# A nanobody against a DUF1330 domain-containing protein

The starting design is a 125-residue nanobody set against a largely helical face of a DUF1330 domain-containing protein from Paenibacillaceae. All structures and all effects on binding described here, whether gains, losses or ties, are estimated by computation rather than measured.

Target: MNAYALMVEYRIEEEARADYLALIGRLAEGGVPVSLYEGTDQPNLFVEIWPAASEEEARACQEERLSERSPWVGIGGMVAGGRSRIHAWTFKPSLGRRPLA

Starting nanobody: QVQLVESGGGSVQAGGSLRLSCAASGTTSSIDEVGWFRQAPGKEREGVAALILIVGYRYYADSVKGRFTVSLDNAKNTVYLQMNSLKPEDTALYYCAAFQFGPGSDSPRGYTSYWGQGTQVTVSA

Structure prediction before any mutation:
């Protein structure tokens, strides 16, 4: 049903990790529709996946998520290297190419 | 429902100080984050400082670090922004905002925001 996505990637400062996870846990309790992943070999590297129903919705989600007029400004303070090191991309559904002999 | 009222703005010479207040009323126990934002003429609104209440984390924009301090007085339901060593670049309309995460938000990103009307800060050279 949701065929598009916004992906947001950043590294969290080691000293902010506990506070970051507590905040994200609070968001998850509230039903925020984000999926969170952490690198298996890269501690504190996090990826957010936000579902979207269209390209327009994904881009609107990107604008809001990166804006300085939302609660995400506080998380931006936890990012290693600052807000400029938050990377975001929108994605559309795609079929993988099958390997051919 | 949360209502926010800012006060404490005004005119000051460069190098001076001001303290902004944001008095909150209503169902304030559900607020997860409070922040100060500003907008100068012709510019986008930007975050200045924030207090993430569930962990006590304080955020400051690079442009104000070391000069501004955010604090909370729970007894008065009031958030303060102490602004020291003010510069003309700090001239802006300053807004207080409160954010509540979770279901029932008016944003598909999972939060409800409440905003004050703003208080003007003008710093002359």
């Amino acid at each position: 049903m949701n065929a598009y996505a916004l992906m947001v990637e950043y590294r969290i400062e080691e000293e902010a990790r506990a506070d970051y996870l507590a905040l994200i846990g609070r968001l998850a309790e509230g039903g925020v529709p984000v999926s969170l992943y952490e690198g298996t070999d890269q501690p504190n590297l996090f990826v957010e996946i936000w579902p979207a129903a269209s390209e327009e919705e994904a881009r609107a989600c990107q604008e809001e998520r990166l804006s300085e007029r939302s609660p995400w400004v506080g998380i931006g303070g936890m990012v290693a290297g600052g807000r400029s090191r938050i990377h975001a991309w929108t994605f559309k559904p795609s079929l993988g190419r099958r390997p051919l002999a | 429902q949360v209502q926010l009222v800012e006060s404490g703005g005004g005119s000051v010479q460069a190098g001076g100080s001001l303290r902004l207040s944001c008095a909150a009323s209503g169902t304030t126990s559900s607020i997860d984050e409070v922040g100060w934002f500003r907008q100068a003429p012709g510019k986008e609104r930007e975050g200045v400082a924030a207090l993430i209440l569930i962990v006590g984390y304080r955020y400051y924009a690079d442009s104000v670090k070391g000069r501004f301090t955010v604090s909370l007085d729970n007894a008065k339901n009031t958030v303060y922004l102490q602004m020291n060593s003010l510069k003309p670049e700090d001239t802006a309309l300053y807004y207080c905002a409160a954010f509540q995460f979770g279901p029932g938000s008016d944003s598909p990103r999972g939060y409800t925001s409440y905003w004050g009307q703003g208080t003007q800060v003008t710093v002359s050279a």

Residues are numbered sequentially along each chain, without an antibody numbering scheme. The nanobody's CDR1 loop pairs Asp32 with the target's Arg26, while CDR2 lies across the target's Asp19, Leu23, Gly74 and Gly77. CDR3 sets Phe99 and Phe101 against the target's Pro71 and reaches over to its Glu64. Framework residues cover the target's loop at Glu68 and Arg69.

Each mutant is made from, and compared with, the incumbent, meaning the best design so far. Every swap is in the nanobody.

## CDR3 and the loop beside Pro71

The CDR3 swap p.Ser105Ala leaves predicted binding about the same. Neither serine nor alanine holds a steady contact with the target, so the hydroxyl appears dispensable in this pose. A salt bridge forms elsewhere, between framework Glu44 and the target's Arg69, without evident benefit. The starting design remains the incumbent.

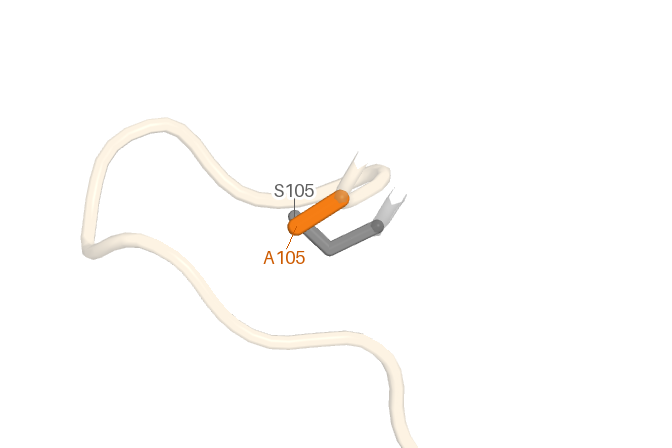
Close-up of p.Ser105Ala, with the old side chain gray and the new one orange; target residues, blue in these views, are too distant to appear here. Here and below, any dashes link polar atoms that lie close in one sampled model; the text follows the consensus of the predictions, so the two can differ.

With p.Phe99Trp, also in CDR3, the mutant is about as likely to bind as the incumbent, by the model. Both rings rest on the target's Ser70 and Pro71, and proline offers a good nonpolar surface for either. The larger indole gains no partner, and the framework loses contacts with the target's Glu68 and Arg69, including an unfavorable like-charge approach. Phe99 stays.

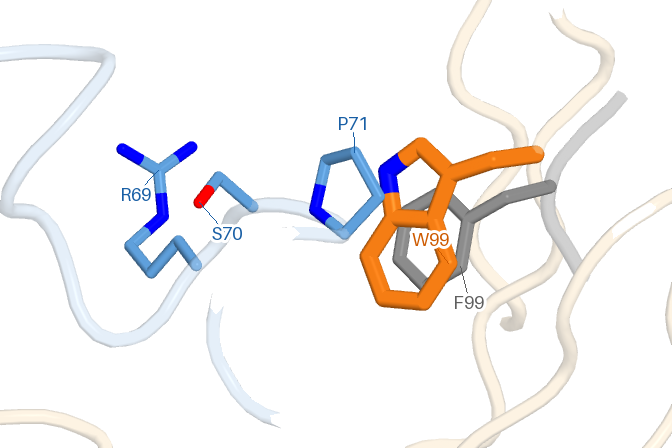
Close-up of p.Phe99Trp with the target's Arg69, Ser70 and Pro71.

## CDR1 and CDR2 along the Asp19–Arg26 helix

In CDR1, p.Asp32Ser is predicted to impair binding severely. Aspartate forms a salt bridge with the target's Arg26, whereas serine is shorter and uncharged, and the mutant cannot be placed reliably on the target. The starting pose plausibly depends on that charge pair, and Asp32 is retained.

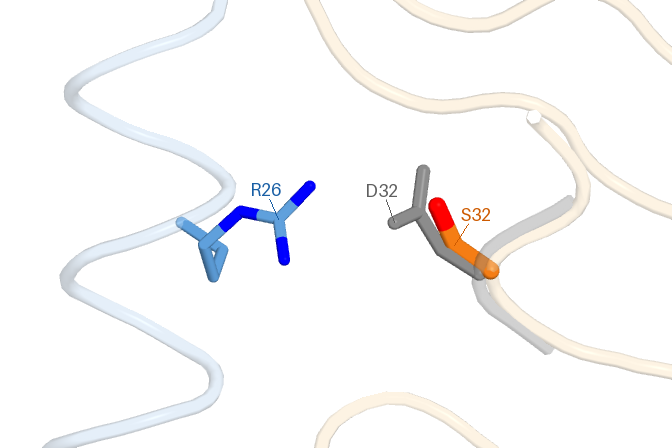
Close-up of p.Asp32Ser with the target's Arg26.

The CDR2 swap p.Val55Met is predicted to diminish binding. Valine sits against the target's Asp19; with methionine, the binding arrangement becomes uncertain. Both are hydrophobic, so a compact, branched side chain may fit this helix better than a long, flexible one. The incumbent stands.

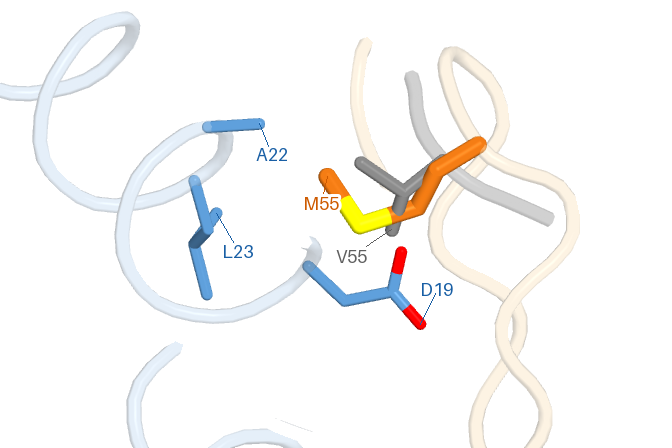
Close-up of p.Val55Met with the target's Asp19, Ala22 and Leu23.

## The Gly74–Gly77 surface and surrounding contacts

A mutant combining p.Tyr59Ser in CDR2 with p.Gly104Thr and p.Pro108Val in CDR3 is more likely to bind, by the model. Tyr59 lies over the target's Val73, Gly74 and Gly77, whereas Ser59 hydrogen-bonds to the backbone of both glycines. Lacking side chains, glycines leave their backbone accessible to a small polar group.

Thr104 only brushes the target's Gly30, where glycine had no steady contact. Val108 settles against the target's Cys61 and Glu64, replacing proline's glancing touch on Pro33. Elsewhere, framework Glu46 no longer crowds the target's like-charged Glu68, and the nanobody's Tyr57 loses its hydrogen bond to the target's Gly77 but reaches Ala16. No single swap can be credited, and all three enter the new incumbent.

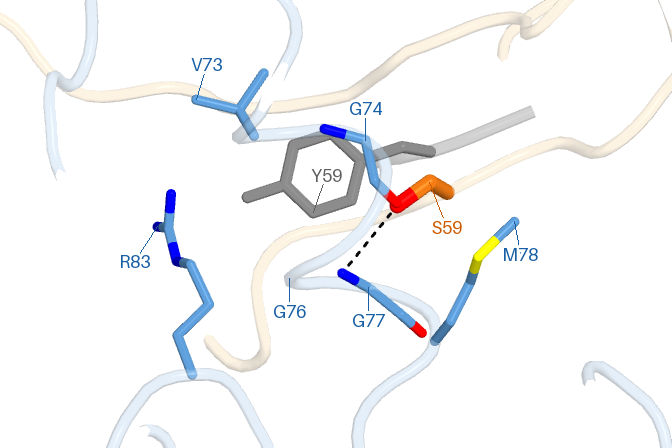
Close-up of p.Tyr59Ser with target residues including Val73, Gly74, Gly77 and Met78.

Introducing p.Asp32His in CDR1 with p.Pro103Leu and p.Ser107Tyr in CDR3 is predicted to diminish binding sharply. Histidine cannot supply aspartate's negative charge to the target's Arg26. Leucine replaces a rigid proline lying on the target's Gly30, and tyrosine adds bulk where serine skims target residues 31–33. No dependable pose emerges. The lost charge echoes the serine swap at position 32, but any of the three could contribute, and none is kept.

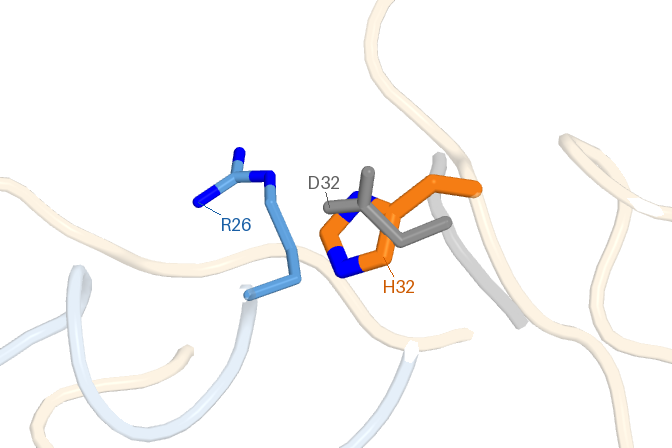
Close-up of p.Asp32His with the target's Arg26, the mutant laid onto the incumbent's pose.

The mutant carrying p.Ala50Lys and p.Ile52Val in CDR2, plus p.Phe99Tyr in CDR3, is far less likely to bind, by the model. Its placement is unresolved, leaving only the old contacts as clues. Lysine puts a long, charged chain where alanine grazes the target's Gly74. Valine shortens an isoleucine that spans the target's Leu23 and Gly74, and tyrosine adds a hydroxyl near its Arg69–Pro71 loop. Crowding or lost nonpolar contact could be responsible; the incumbent is unchanged.

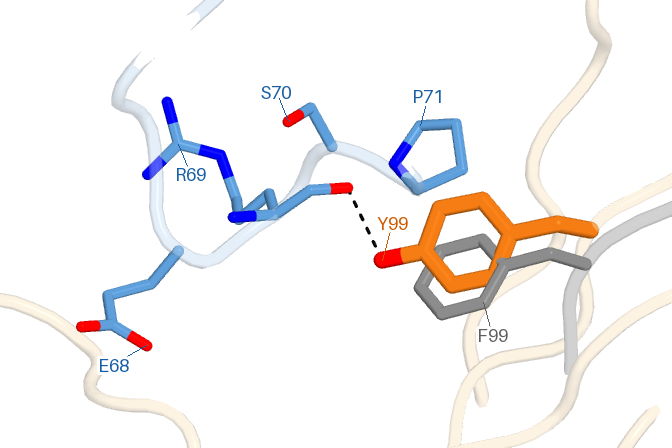
Close-up of p.Phe99Tyr with the target's Glu68, Arg69, Ser70 and Pro71.

## CDR3 near Gly30 and Val32, with its CDR2 neighbors

On its own, p.Gly102Pro in CDR3 is predicted to boost binding. Either residue makes only faint contact with the target's Gly30, so direct contact does not explain the gain. Proline restricts the backbone and may hold the loop in a useful shape.

The interface shifts around it. The nanobody's Ile54 gains a backbone hydrogen bond to the target's Arg26 and contact with Leu27, while Val55 moves from the target's Asp19 to Ala22. The nanobody's Asp32 loses its salt bridge, so that pair is apparently not needed in every pose. This mutant becomes the incumbent.

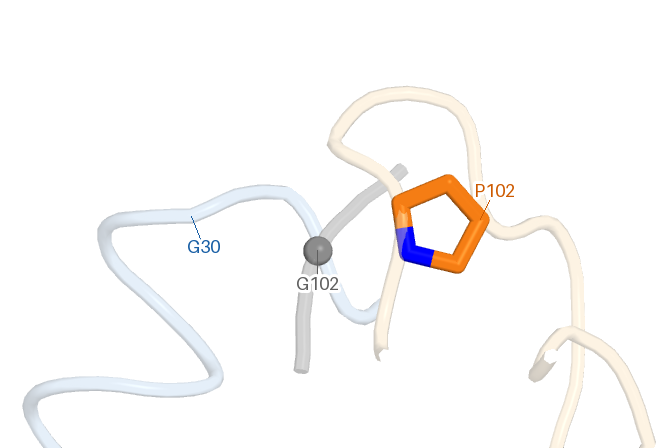
Close-up of p.Gly102Pro with the target's Gly30.

Pairing p.Tyr57Leu in CDR2 with p.Pro102Tyr in CDR3 is predicted to impair binding greatly. Tyr57 spreads across the target's Ala16, Asp19 and Met78, a span leucine may be too small to cover. Tyrosine at 102 removes proline's restraint and adds bulk near the target's Gly30. With no trustworthy pose, these effects cannot be separated, and both swaps are dropped.

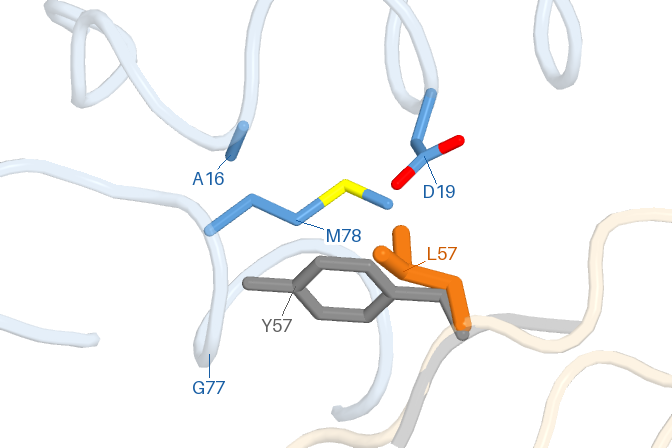
Close-up of p.Tyr57Leu with the target's Ala16, Asp19, Gly77 and Met78, the mutant laid onto the incumbent's pose.

Together, the CDR3 swaps p.Ser105Ala and p.Arg109Gly are predicted to improve binding. Ser105 by now rests on the target's Val32, and Ala105 makes a backbone-to-backbone hydrogen bond with it. Arg109 gives up a salt bridge with the target's Glu57 and contact with Ala60, leaving a glycine that just skims Glu64. The nanobody's Val55 also regains the target's Asp19.

Smaller residues may let the loop seat more comfortably. Alanine alone was neutral earlier, but in a different background, so the credit cannot be assigned to glycine. Both swaps pass into the new incumbent.

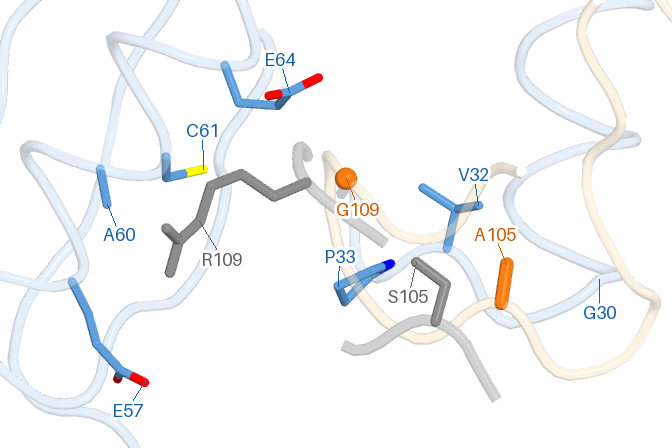
Close-up of p.Ser105Ala and p.Arg109Gly with target residues including Val32, Glu57, Ala60 and Glu64.

At the same CDR3 site, p.Ala105Val makes the nanobody much less likely to bind, by the model. Valine touches the target's Val32 but loses the backbone hydrogen bond. The nanobody's Phe101 also loses that target residue, and Val55 loses the target's Asp19. A branched side chain probably obstructs the close backbone approach that alanine allows, so Ala105 stays.

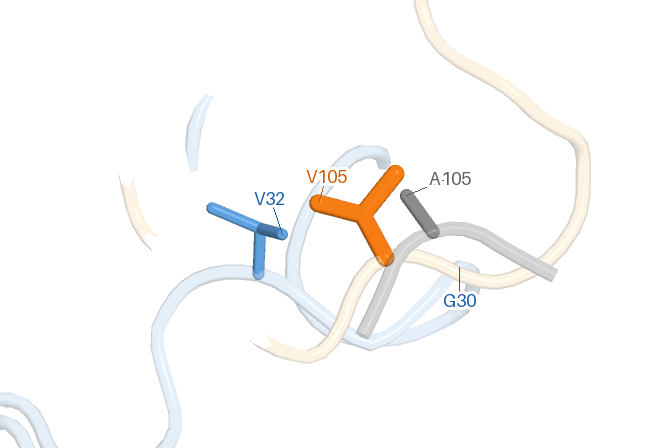
Close-up of p.Ala105Val with the target's Gly30 and Val32.

## The Trp50–Trp72 patch and the wider CDR surface

A steep fall in the modelled likelihood of binding follows p.Val55Arg in CDR2 with p.Val108Met and p.Gly109Tyr in CDR3. In the incumbent, Val55 lies on the target's Asp19, Ala22 and Leu23. Val108 nestles among the target's Trp50, Cys61, Glu64, Arg65 and Trp72, with a backbone hydrogen bond to Trp72, while Gly109 hardly meets the target. Every replacement is larger, and no convincing complex results. Crowding is a reasonable guess, though its location is unknown. The mutant is set aside.

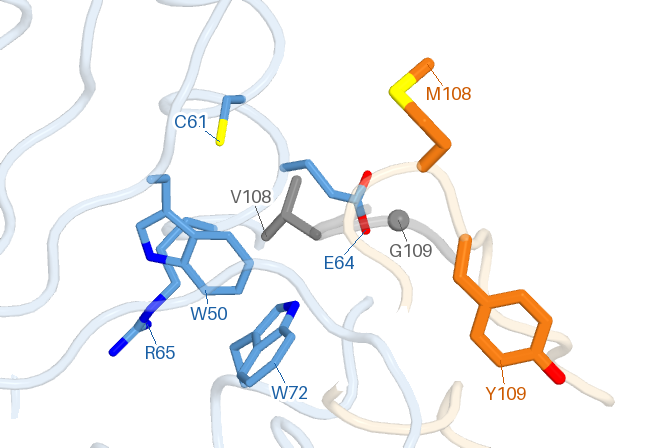
Close-up of p.Val108Met and p.Gly109Tyr with the target's Trp50, Cys61, Glu64, Arg65 and Trp72, the mutant laid onto the incumbent's pose.

Combining p.Glu33Gln in CDR1 with p.Phe99Trp and p.Ala105Arg in CDR3 is predicted to diminish binding substantially. Yet each new residue keeps its predecessor's partners and adds hydrogen bonding to the target's backbone: Gln33 to Pro71, Trp99 to Arg69, and Arg105 to Arg26, Leu27, Glu29 and Gly30. Even the salt bridge from the nanobody's Asp32 returns.

Meanwhile, the framework loses contacts with the target's Arg69, Val73 and Arg83. The contacts do not readily explain so large a decline, although hydrogen bonds must repay the cost of displacing water and ordering side chains. The incumbent holds.

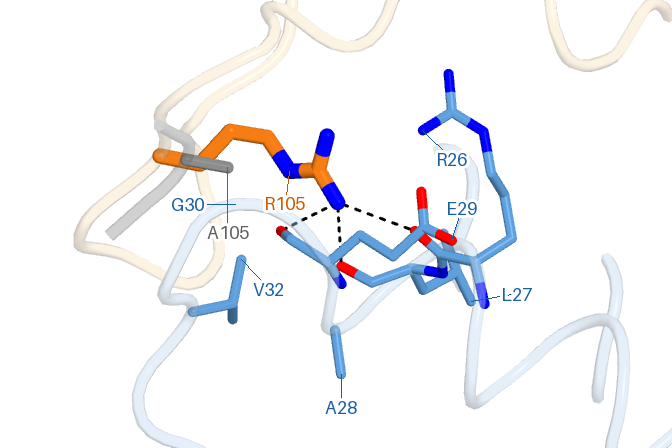
Close-up of p.Ala105Arg with the target's Arg26 through Gly30 and Val32.

With p.Tyr57Leu in CDR2 and p.Asp106Asn in CDR3, the mutant is far less likely to bind, by the model. The aromatic cover over the target's Ala16, Asp19 and Met78 is removed, as is a negative charge lightly touching its Gly31 and Pro33. The pose is again uncertain. Both mutants containing Leu57 fare badly, which suggests the ring matters, but neither isolates it. These swaps are discarded.

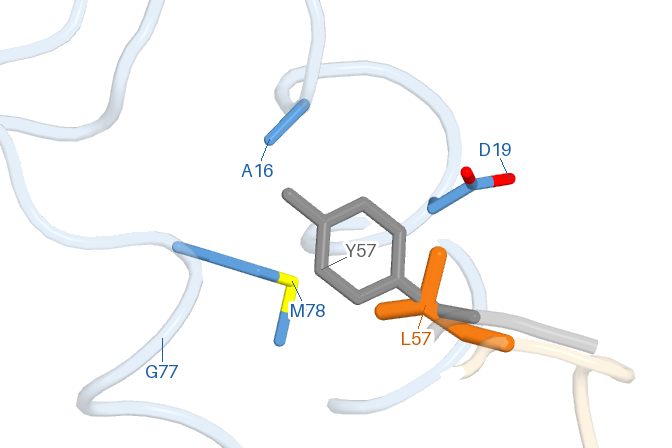
Close-up of p.Tyr57Leu with the target's Ala16, Asp19, Gly77 and Met78.

Making p.Ser59Asp in CDR2 alongside p.Phe99Leu and p.Phe101Ser in CDR3 is predicted to impair binding heavily. Aspartate cannot ordinarily donate hydrogen bonds as serine can to the backbone at the target's Gly74 and Gly77. Leucine removes the ring on the target's Ser70 and Pro71, and serine strips away the one spanning its Leu27, Val32, Pro71 and Trp72. Any of these could explain why the mutant finds no clear placement, and none is adopted.

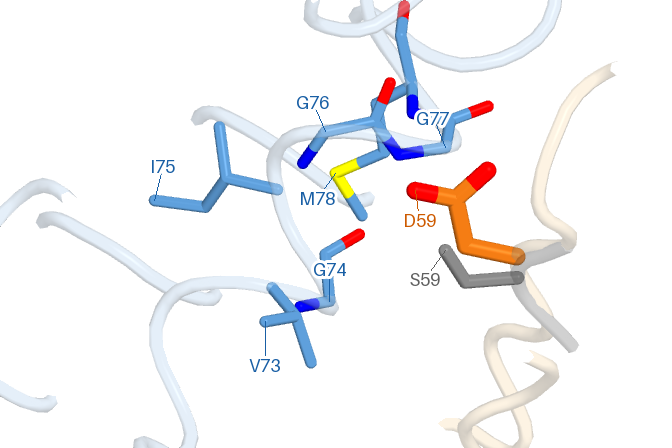
Close-up of p.Ser59Asp with the target's Val73 through Met78, the mutant laid onto the incumbent's pose.

The single CDR3 swap p.Pro103His is predicted to diminish binding drastically. Proline scarcely meets the target's Gly30, yet with histidine the whole pose becomes unreliable. So slight a contact cannot account for this; proline more probably helps shape the loop. The incumbent keeps Pro103.

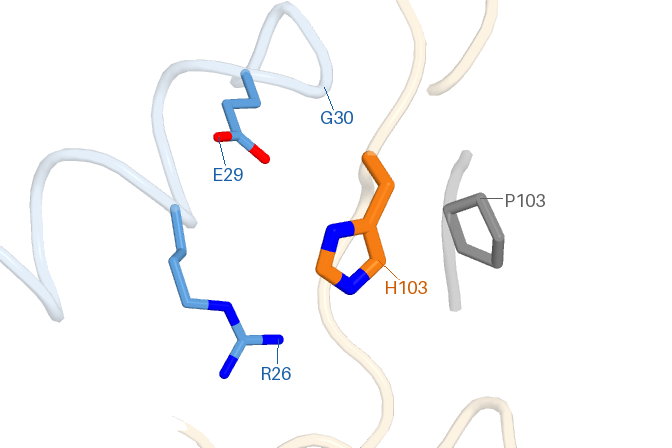
Close-up of p.Pro103His with the target's Arg26, Glu29 and Gly30.

## The whole interface

The best design carries p.Tyr59Ser, p.Gly102Pro, p.Gly104Thr, p.Ser105Ala, p.Pro108Val and p.Arg109Gly. It is far more likely to bind than the starting design, by the model, and its interface is predicted with confidence.

Final nanobody: QVQLVESGGGSVQAGGSLRLSCAASGTTSSIDEVGWFRQAPGKEREGVAALILIVGYRSYADSVKGRFTVSLDNAKNTVYLQMNSLKPEDTALYYCAAFQFPPTADSVGGYTSYWGQGTQVTVSA

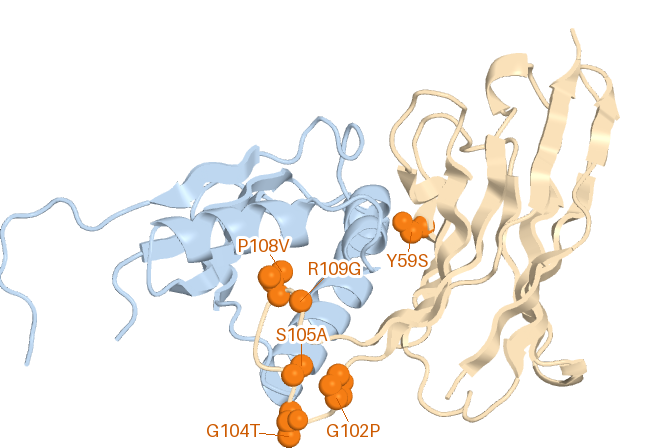
The whole final complex, with the target pale blue, the nanobody pale orange and the side chains that differ from the start as orange spheres.

The predictions favor a nanobody with aromatic residues at 99 and 101 around the target's Pro71, and probably at 57 over its Ala16 and Met78. Branched hydrophobic residues at 52, 54 and 55 line the target's Leu23 region, and Val108 suits the patch between its Trp50 and Trp72. The nanobody's Tyr111 hydrogen-bonds to the target's Glu64, while the framework covers the target's Glu68 and Arg69.

Where the target exposes backbone, small residues appear preferable: Ser59 against its Gly74 and Gly77, and Ala105 against its Val32. Prolines at nanobody positions 102 and 103 are favored, probably for loop shape, and glycine is accommodated at 109. Support for positions 52, 57, 59, 101, 108 and 109 comes only from combined swaps, and positions 54 and 111 are untested.

The predictions argue against methionine at 55, valine at 105 and histidine at 103, and for keeping Asp32, whose replacement is costly while it pairs with the target's Arg26. Extra hydrogen bonds or salt bridges do not reliably improve predicted binding, so they are a poor reason to force long side chains into this closely fitted surface.